Antibody variants against a DUF1150 family protein

The target is a DUF1150 family protein from Rhodobacterales, and the sequence used here may be a single domain of it.

Target sequence: MAEPRETRIDQIDQVPRIVYVRAVDKAALPQDLQEATADIPAPYSLHAPDGERLAIVRDQKLAFLLARQNDLTPVYVN

The binder is an antibody Fv, starting from these heavy and light chains: VH: QVQLQESGPGLVKPSQTLSLTCSFSGFSKSLRLYRSGWIRQPSGKGLEWLAYIQSSGKTAYNPSLKSRLTISKDTSKNQVSLKITSVTAADTAVYFCARSDQPRGPYWGQGTLVTVSS VL: DIQMTQSTSSLSASVGDRVTITCRASQRVDGLLAWYQQKPGKAVKLLIYYGKYLQSGVPSRFSGSGSGTDYTLTISSLQQEDFATYFCQQTFSTPYTFGQGTKLEIK

Co-folded model of the target and the binder:
């Protein structure tokens, strides 16, 4: 049975507009992102439906603001 | 260690096309949402936003110059470019490129002066 | 287009002073506002983004506040290296317009 299709970031004008906001475990990030977030105690990530990371931000409120600024609909996931 | 460097012609004659290139490095490769853009500042005057291009390829332009502007990117070369057609003396300015991703805000280059003169 | 107004074009202050620079938008920008520092011969430097968030590497004496149409940049204790021009930019809607700038002169 077919499942929901994932949309790639390189097709952002055709993305279904939903993005996922999650708290991030900094130790699980790639090294370049660990370095970039060193001064952020509790970052949040935005993800496309295909799982690709769009951005990392300082707090949940900013994650929602960034998503809406880019015409995306943010949904928090645990 | 983020770096942006503008490259441009220095001097351009009226009615010609002004071409600018910005090379950048030190931005994260692990984030897919980012913007690059161009801003200019005529001597002794304020800053004027010109255009952006998103990682997706989506563009936006200042409507006061829209018909004359084209922004493009070359992801493999880490470059963004701007063309301005039919230039006049009013296009004389320092041109800056800028790029942002999150968690980082916009970083700007040092600017390159372009003079439009006969 | 959203017009950004910095009503003070230049401001003189002494080292150690608290300095406030203001920026008013012609319509609401919902906190989508940045503050920049410009010095001659140097790259333009972001200080504050989204109205209140301090950019990495910027000293904590800089802060941003405001909402709706009225925004402020505050330097809590002015240092000699803070001599520069400061400008705001709204990023609410294109074109992303700038204020005219406020030149801070240190006595």
């Amino acid at each position: 049975m077919a499942e929901p299709r994932e949309t790639r970031i390189d097709q952002i004008d055709q993305v279904p507009r939903i993005v996922y906001v999650r708290a991030v475990d900094k130790a699980a990030l790639p090294q370049d992102l660990q370095e970039a977030t060193a001064d952020i105690p509790a970052p949040y990530s935005l993800h496309a439906p295909d799982g690709e990371r769009l951005a990392i931000v300082r707090d949940q409120k900013l994650a929602f603001l960034l998503a809406r600024q880019n015409d995306l609909t943010p949904v928090y996931v645990n | 260690q983020v770096q942006l460097q503008e490259s441009g012609p220095g001097l351009v004659k009226p009615s010609q096309t002004l071409s600018l290139t910005c090379s950048f490095s030190g931005f994260s490769k692990s984030l897919r949402l980012y913007r690059s853009g161009w801003i200019r500042q005529p001597s002794g005057k304020g800053l004027e936003w010109l255009a952006y291009i998103q990682s997706s390829g989506k563009t936006a332009y200042n409507p006061s110059l829209k018909s004359r502007l084209t922004i493009s990117k070359d992801t493999s070369k880490n470059q963004v470019s701007l063309k301005i057609t039919s230039v006049t003396a009013a296009d004389t300015a320092v041109y800056f490129c800028a790029r942002s991703d999150q968690p980082r805000g916009p970083y700007w280059g040092q600017g390159t002066l372009v003079t439009v003169s006969s | 287009d959203i017009q950004m107004t910095q009503s003070t074009s230049s401001l003189s202050a002494s080292v150690g002073d608290r300095v406030t620079i203001t920026c008013r938008a012609s319509q609401r920008v919902d906190g989508l506002l940045a503050w920049y520092q410009q010095k001659p011969g140097k790259a333009v430097k972001l200080l504050i983004y989204y109205g209140k968030y301090l950019q990495s590497g910027v000293p904590s004496r800089f802060s941003g506040s405001g909402s709706g149409t009225d925004y402020t940049l505050t330097i809590s204790s002015l240092q000699q290296e803070d001599f520069a021009t400061y400008f705001c930019q709204q990023t609410f809607s294109t074109p992303y317009t700038f204020g005219q700038g406020t030149k801070l002169e240190i006595k």

Residues are numbered sequentially along each chain, rather than by an antibody convention. The site on the target includes a strand running from Leu54 to Val57, a helical stretch around Leu33 and Ala36, and another bearing Leu62, Leu65, Leu66, Gln69 and Asn70. Its loops add the charged residues Glu52, Arg53, Arg58, Asp59 and Asp71.

All structures and outcomes here come from computed models of the complex, not from measurements. Each variant is made from and compared with the baseline, the best design up to that point.

1. With heavy S28K/L33T, both in CDR-H1, the antibody is expected to be a weaker binder. In the baseline, heavy Ser28 hydrogen-bonds to target Asp32, while heavy Leu33 rests against target Leu54 and Asn70 and shares a backbone hydrogen bond with Leu54. The variant cannot be placed reliably on the target, so its contacts are unknown and neither mutation can be singled out.

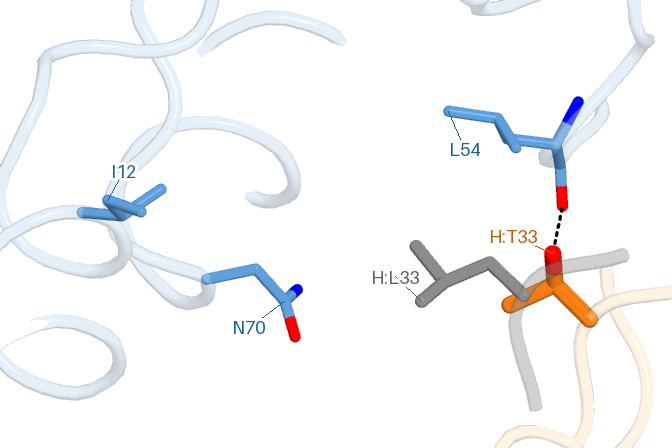
Heavy L33T, with the old side chain in gray, the new one in orange, and target Ile12, Leu54 and Asn70 in blue. The close-ups each come from a single predicted structure, whose polar contacts are dashed; the discussion ignores those that don't recur across predictions.

2. Light Y53Q/S56I, in CDR-L2, leaves the modelled interface about as good as before and is not kept. Light Tyr53 lies against target Arg58 and Leu62 and hydrogen-bonds to Asp59, whereas glutamine only grazes the target. Light position 56 is peripheral with either side chain. Heavy Arg104 gains contact with target Ala36, but other heavy-chain contacts lapse, and it is unclear why the losses cost so little.

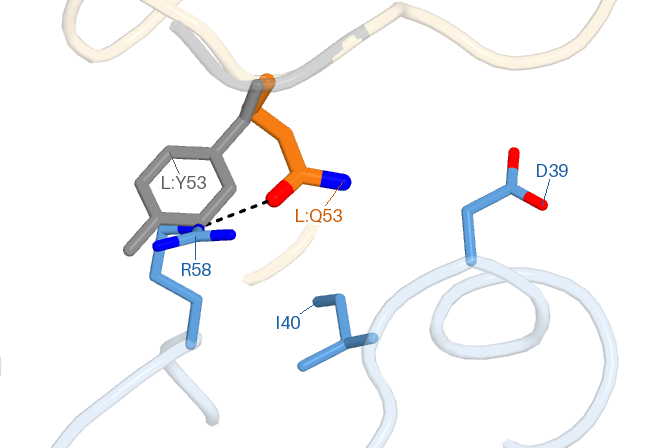
Light Y53Q near target Asp39, Ile40 and Arg58, with the old binder laid onto the new pose.

3. Heavy R104K, in CDR-H3, makes no appreciable difference to predicted binding, and the baseline stands. The arginine only brushes target Ala36. Lysine forms a salt bridge with target Asp39 but also approaches the positive charge of target Arg58, so attraction and repulsion may cancel.

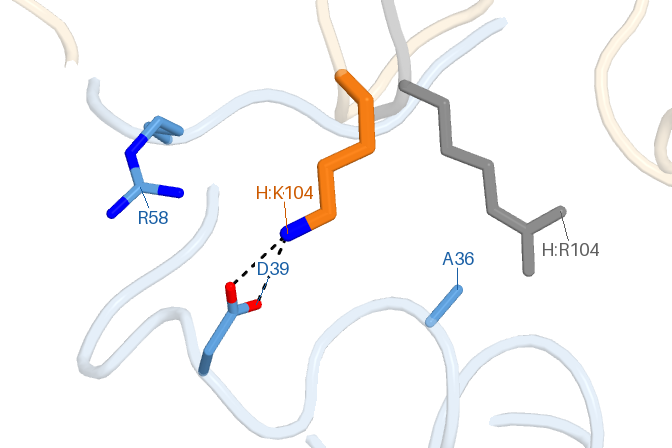
Heavy R104K beside target Ala36, Asp39 and Arg58.

4. With heavy Q102I, in CDR-H3, the modelled interface deteriorates. Glutamine fits against target Ala55, Val57 and Leu66, between strand and helix, while isoleucine loses Val57. Its branching near the backbone may suit this space poorly, even though the neighbours are hydrophobic.

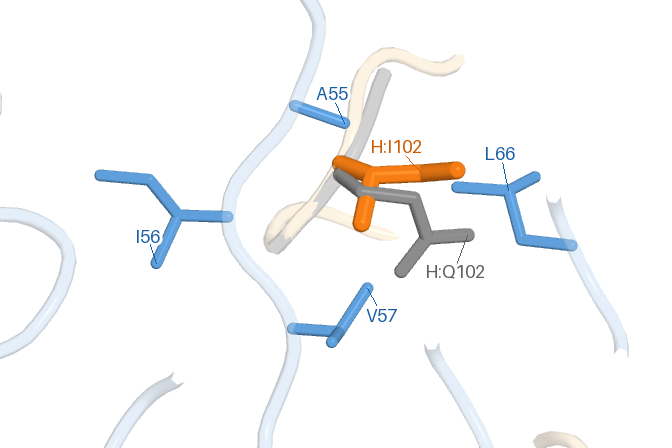
Heavy Q102I with target Ala55, Ile56, Val57 and Leu66.

5. Light Y50R/Y53R, in CDR-L2, is expected to give a weaker binder. Both tyrosines lean on target Leu62, with light Tyr50 hydrogen-bonding to target Gln69 and light Tyr53 to target Asp59. The arginines retain almost none of this, the pose shifts, and light Thr91 loses its backbone hydrogen bond to target Gln69. Flexible positive side chains are plausibly poor substitutes for rings beside the target's leucine and its own Arg58.

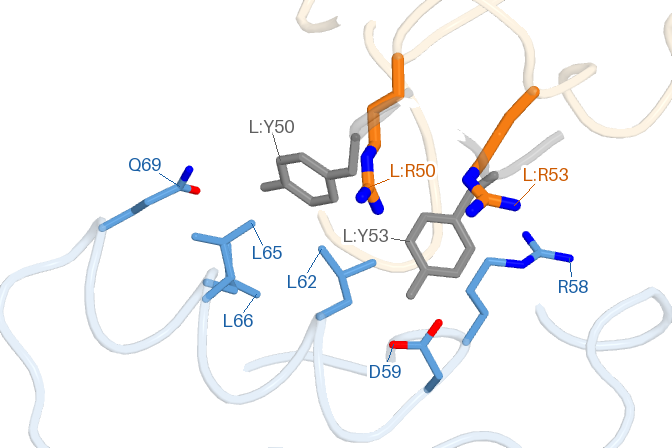
Light Y50R/Y53R with target Arg58, Asp59, Leu62 and Gln69.

6. Light L54S, in CDR-L2, has a neutral predicted effect and is set aside. Leucine only skims target Arg58 and serine makes no lasting contact, so there seems to be little to lose here.

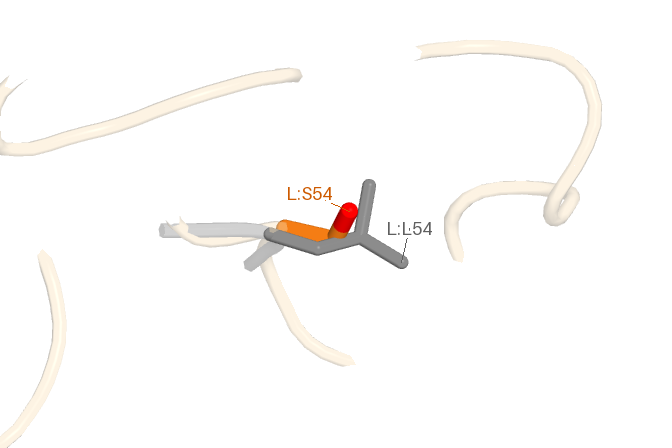
Light L54S, with the old binder laid onto the new pose and no target residue close enough to draw.

7. Heavy L33W with light Y49W leaves the modelled interface level with the baseline, which is retained. Heavy Trp33 preserves the leucine's contacts and extends to target Leu46 and Leu72, suggesting room for a larger hydrophobic group. Light position 49, in the framework, stays at the fringe of target Arg58. Elsewhere, heavy Arg104 meets target Ala36 and light Tyr53 leaves target Leu62, so gains and losses may balance.

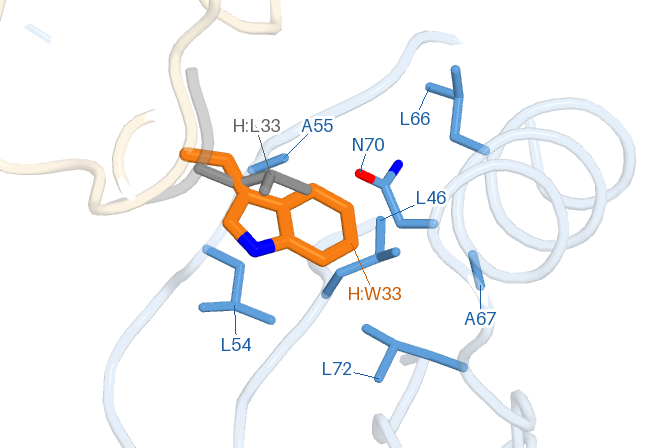
Heavy L33W among target Leu46, Leu54, Leu66, Asn70 and Leu72.

8. Heavy L31K with light Y50F is expected to be a weaker binder. In the baseline, heavy Leu31 of CDR-H1 nestles among target Leu33, Arg53, Leu54, Ala55 and Ile56. Lysine would bring a charge into this largely nonpolar patch, and phenylalanine lacks the hydroxyl that light Tyr50 can offer target Gln69. Either could matter, but the variant's placement is too uncertain to tell.

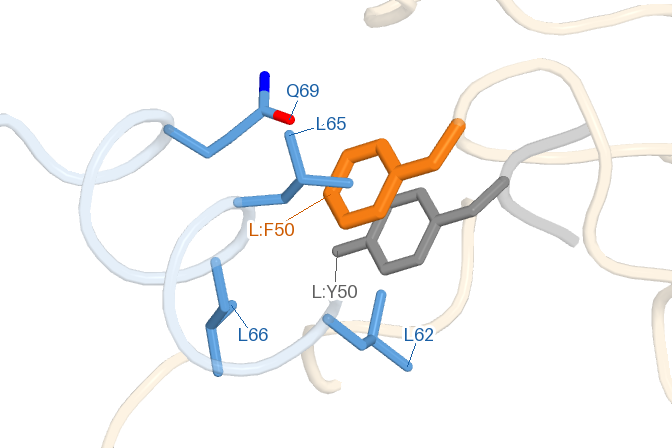
Light Y50F with target Leu62, Leu65, Leu66 and Gln69.

9. After heavy K29S, in CDR-H1, predicted binding is essentially unchanged, and the starting design remains the baseline. Lysine scarcely reaches target Asp32, and serine has no consistent partner. The nearby opposite charges apparently contribute little.

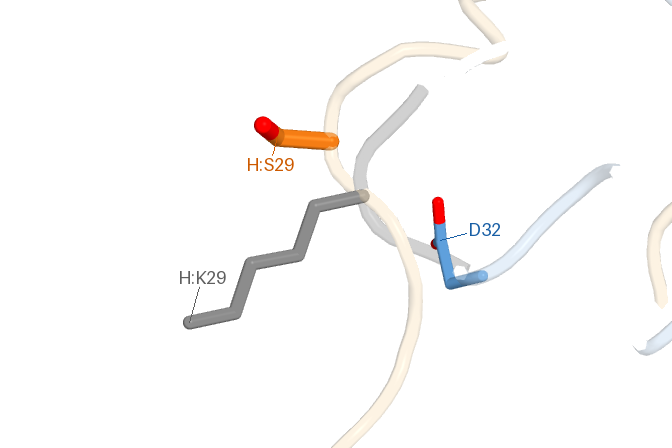
Heavy K29S near target Asp32.

10. Heavy L33A causes the modelled interface to deteriorate. Alanine keeps the backbone hydrogen bond and contact with target Leu54 but no longer reaches Asn70. This single mutation suggests that backbone pairing is not enough, and that the side chain needs to span from the target's strand to its helix.

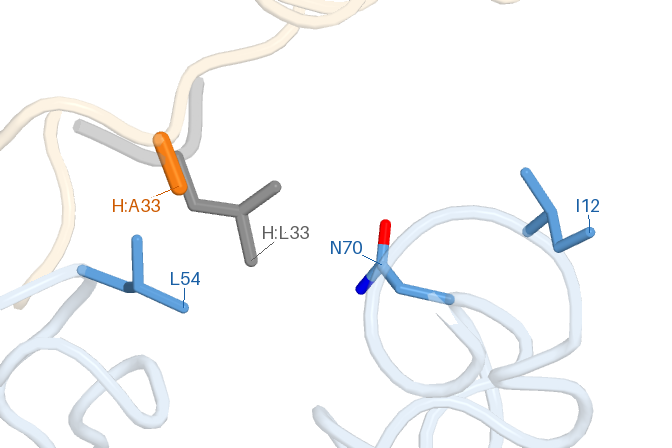
Heavy L33A with target Ile12, Leu54 and Asn70.

11. With heavy R32K/Q102D, the modelled interface improves, and this variant becomes the baseline. In CDR-H1, heavy Lys32 gives up the arginine's salt bridge to target Glu52 and backbone bond to Leu54, but lies along Glu52, Arg53 and Leu54 and keeps the backbone bond to Arg53. In CDR-H3, heavy Asp102 loses target Ala55 and Val57, retains Leu66 and gains a backbone hydrogen bond with Ile56. Heavy Arg104 also settles against target Ala36. The loops may fit the strand better, though neither mutation can be credited alone.

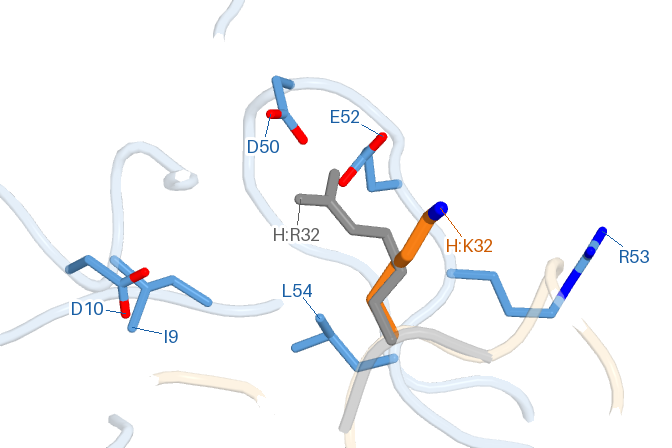
Heavy R32K alongside target Glu52, Arg53 and Leu54.

12. Light F92Y, in CDR-L3, is expected to bind about as well as the baseline and is not carried forward. Both residues hydrogen-bond to target Gln69 through their backbone, which probably explains why an added hydroxyl matters little.

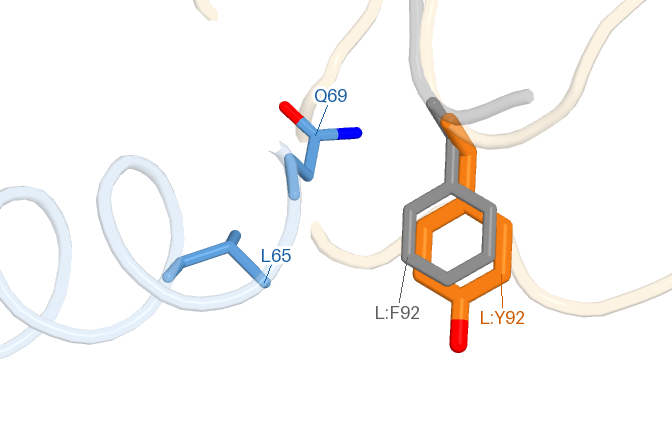
Light F92Y near target Leu65 and Gln69.

13. Heavy D101Q, in CDR-H3, is expected to make a stronger binder and joins the baseline. Neither residue holds a contact with the target, so the effect appears indirect, perhaps from removing a negative charge next to heavy Asp102. In CDR-H2, heavy Gln54 gains a hydrogen bond to the backbone of target Gln69 and presses against Asn70, while heavy Lys58 closes on target Asp71. Lost in exchange are the hydrogen bonds from heavy Ser28 to target Asp32 and heavy Asp102 to target Ile56, and the packing of heavy Lys32 against target Arg53.

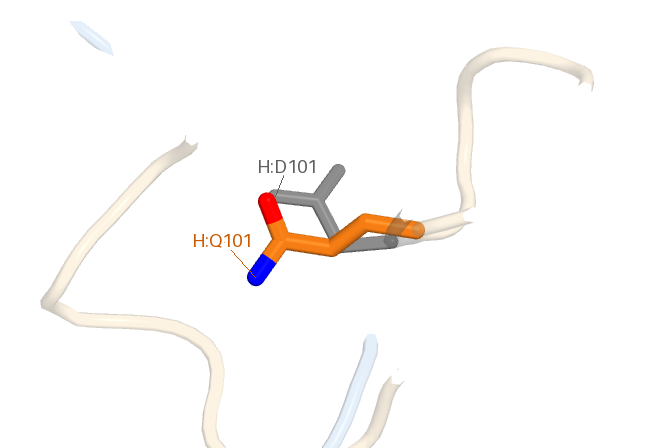
Heavy D101Q, with no target residue close enough to draw.

14. Heavy R35T, in CDR-H1, improves the modelled interface and is kept. The arginine hydrogen-bonds to target Asn70 in the starting design, but in the current baseline it only grazes Gln69 and Asn70. Threonine likewise just brushes Asn70. The contacts do not explain the gain, although shedding a bulky, underused charge may help.

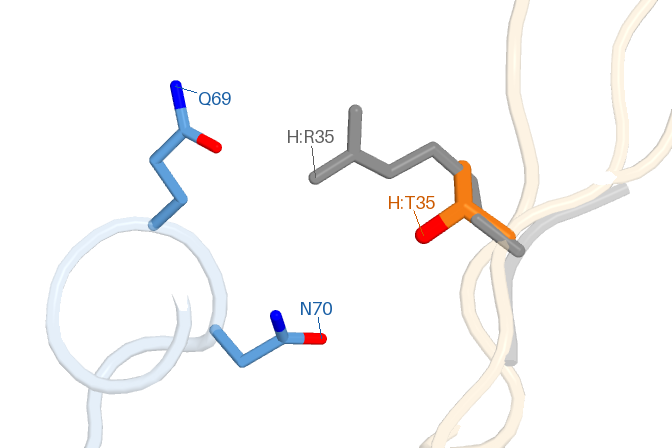
Heavy R35T beside target Gln69 and Asn70.

15. With heavy R104Y, predicted binding holds steady, so arginine stays. Tyrosine sits more firmly on target Ala36, and heavy Asp102 regains its backbone bond with target Ile56. However, heavy Pro103 loses target Ala36 and Ile40, so the loop seems to trade one set of contacts for another.

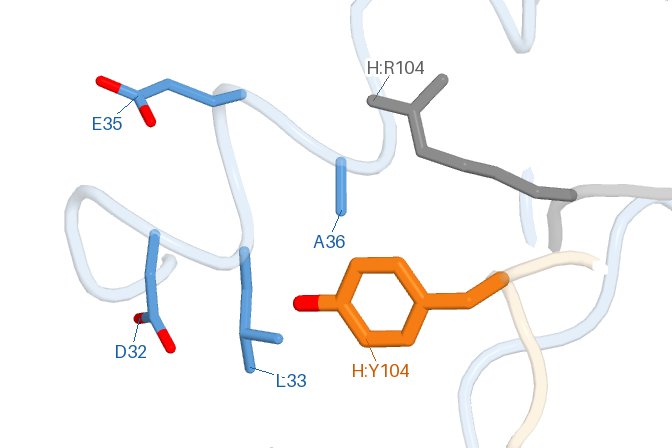
Heavy R104Y with target Asp32, Leu33, Glu35 and Ala36.

16. Heavy D102Y is expected to yield a weaker binder and is dropped. Tyrosine adds target Val57 to the existing Leu66 contact, and several contacts return elsewhere, including the hydrogen bond from light Tyr50 to target Gln69. Yet light Tyr49 loses its packing against target Arg58, and light Phe92 its bond to target Gln69. The large ring may disturb how the light chain sits, though the contacts leave this uncertain.

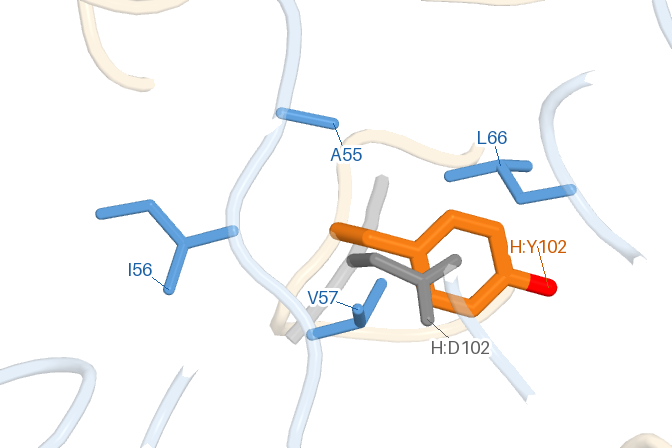
Heavy D102Y with target Ala55, Ile56, Val57 and Leu66.

17. Under heavy L33V/P103I, the modelled interface deteriorates, and the baseline is unchanged. Heavy Leu33 by now touches target Leu54, Ala55, Leu66 and Asn70, and valine loses Ala55 and Leu66. Heavy Ile103 keeps the proline's contacts and adds a backbone bond with target Ile56. Salt bridges form to target Glu52 and Asp39, while heavy Lys32 loses its backbone bond to target Arg53. A cost from the shorter valine would agree with the alanine variant, but these mutations are not tested separately.

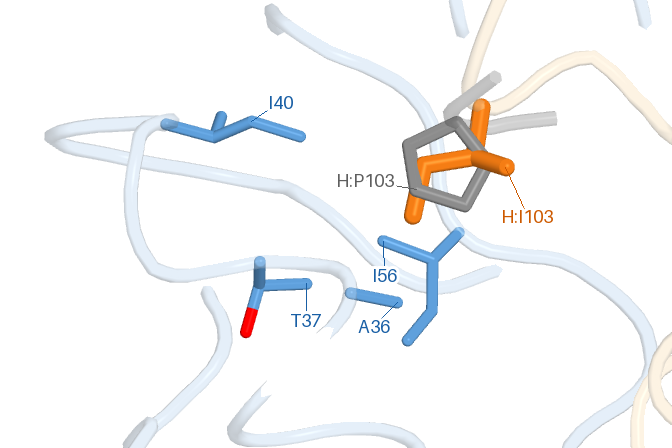
Heavy P103I with target Ala36, Thr37, Ile40 and Ile56.

The best design overall is variant 14, which carries heavy R32K/R35T/D101Q/Q102D and the original light chain. Its interface is modelled with confidence, and it is expected to be a far stronger binder than the starting design.

Final sequences: VH: QVQLQESGPGLVKPSQTLSLTCSFSGFSKSLKLYTSGWIRQPSGKGLEWLAYIQSSGKTAYNPSLKSRLTISKDTSKNQVSLKITSVTAADTAVYFCARSQDPRGPYWGQGTLVTVSS VL: DIQMTQSTSSLSASVGDRVTITCRASQRVDGLLAWYQQKPGKAVKLLIYYGKYLQSGVPSRFSGSGSGTDYTLTISSLQQEDFATYFCQQTFSTPYTFGQGTKLEIK

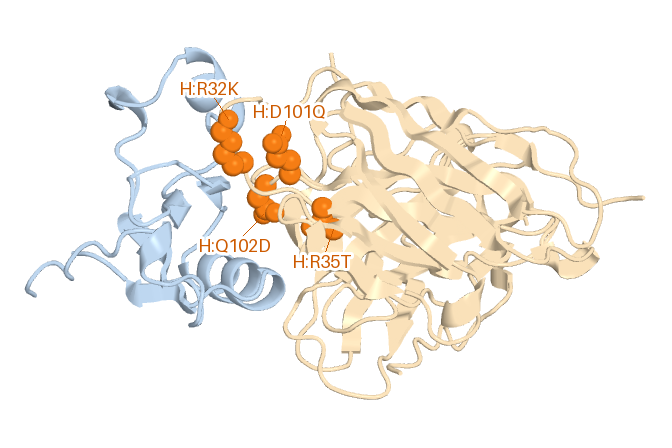
The whole final complex, with the target in pale blue, the binder in pale orange and the side chains that differ from the start as orange spheres.

The predictions favor a binder whose CDR-H1 pairs its backbone with target Arg53 and Leu54, flanked by hydrophobic side chains at heavy positions 31 and 33. Leucine serves at both, and tryptophan appears tolerated at 33. Heavy Pro103 covers target Ala36, Ile40 and Ile56, while polar heavy Gln54 and positive heavy Lys58 engage target Gln69, Asn70 and Asp71. On the light chain, tyrosines 49, 50 and 53 present rings and hydroxyls to target Arg58, Asp59 and Leu62, although Tyr53 appears replaceable, and the CDR-L3 backbone holds target Gln69.

In the heavy chain, the models also prefer Lys32 together with Asp102, neutral glutamine at 101 and compact threonine at 35. They disfavor shortening heavy Leu33, placing isoleucine or tyrosine at heavy 102, and replacing light Tyr50 and Tyr53 together with arginine. A charge at heavy 31 is also suspect, though that rests on a paired mutation.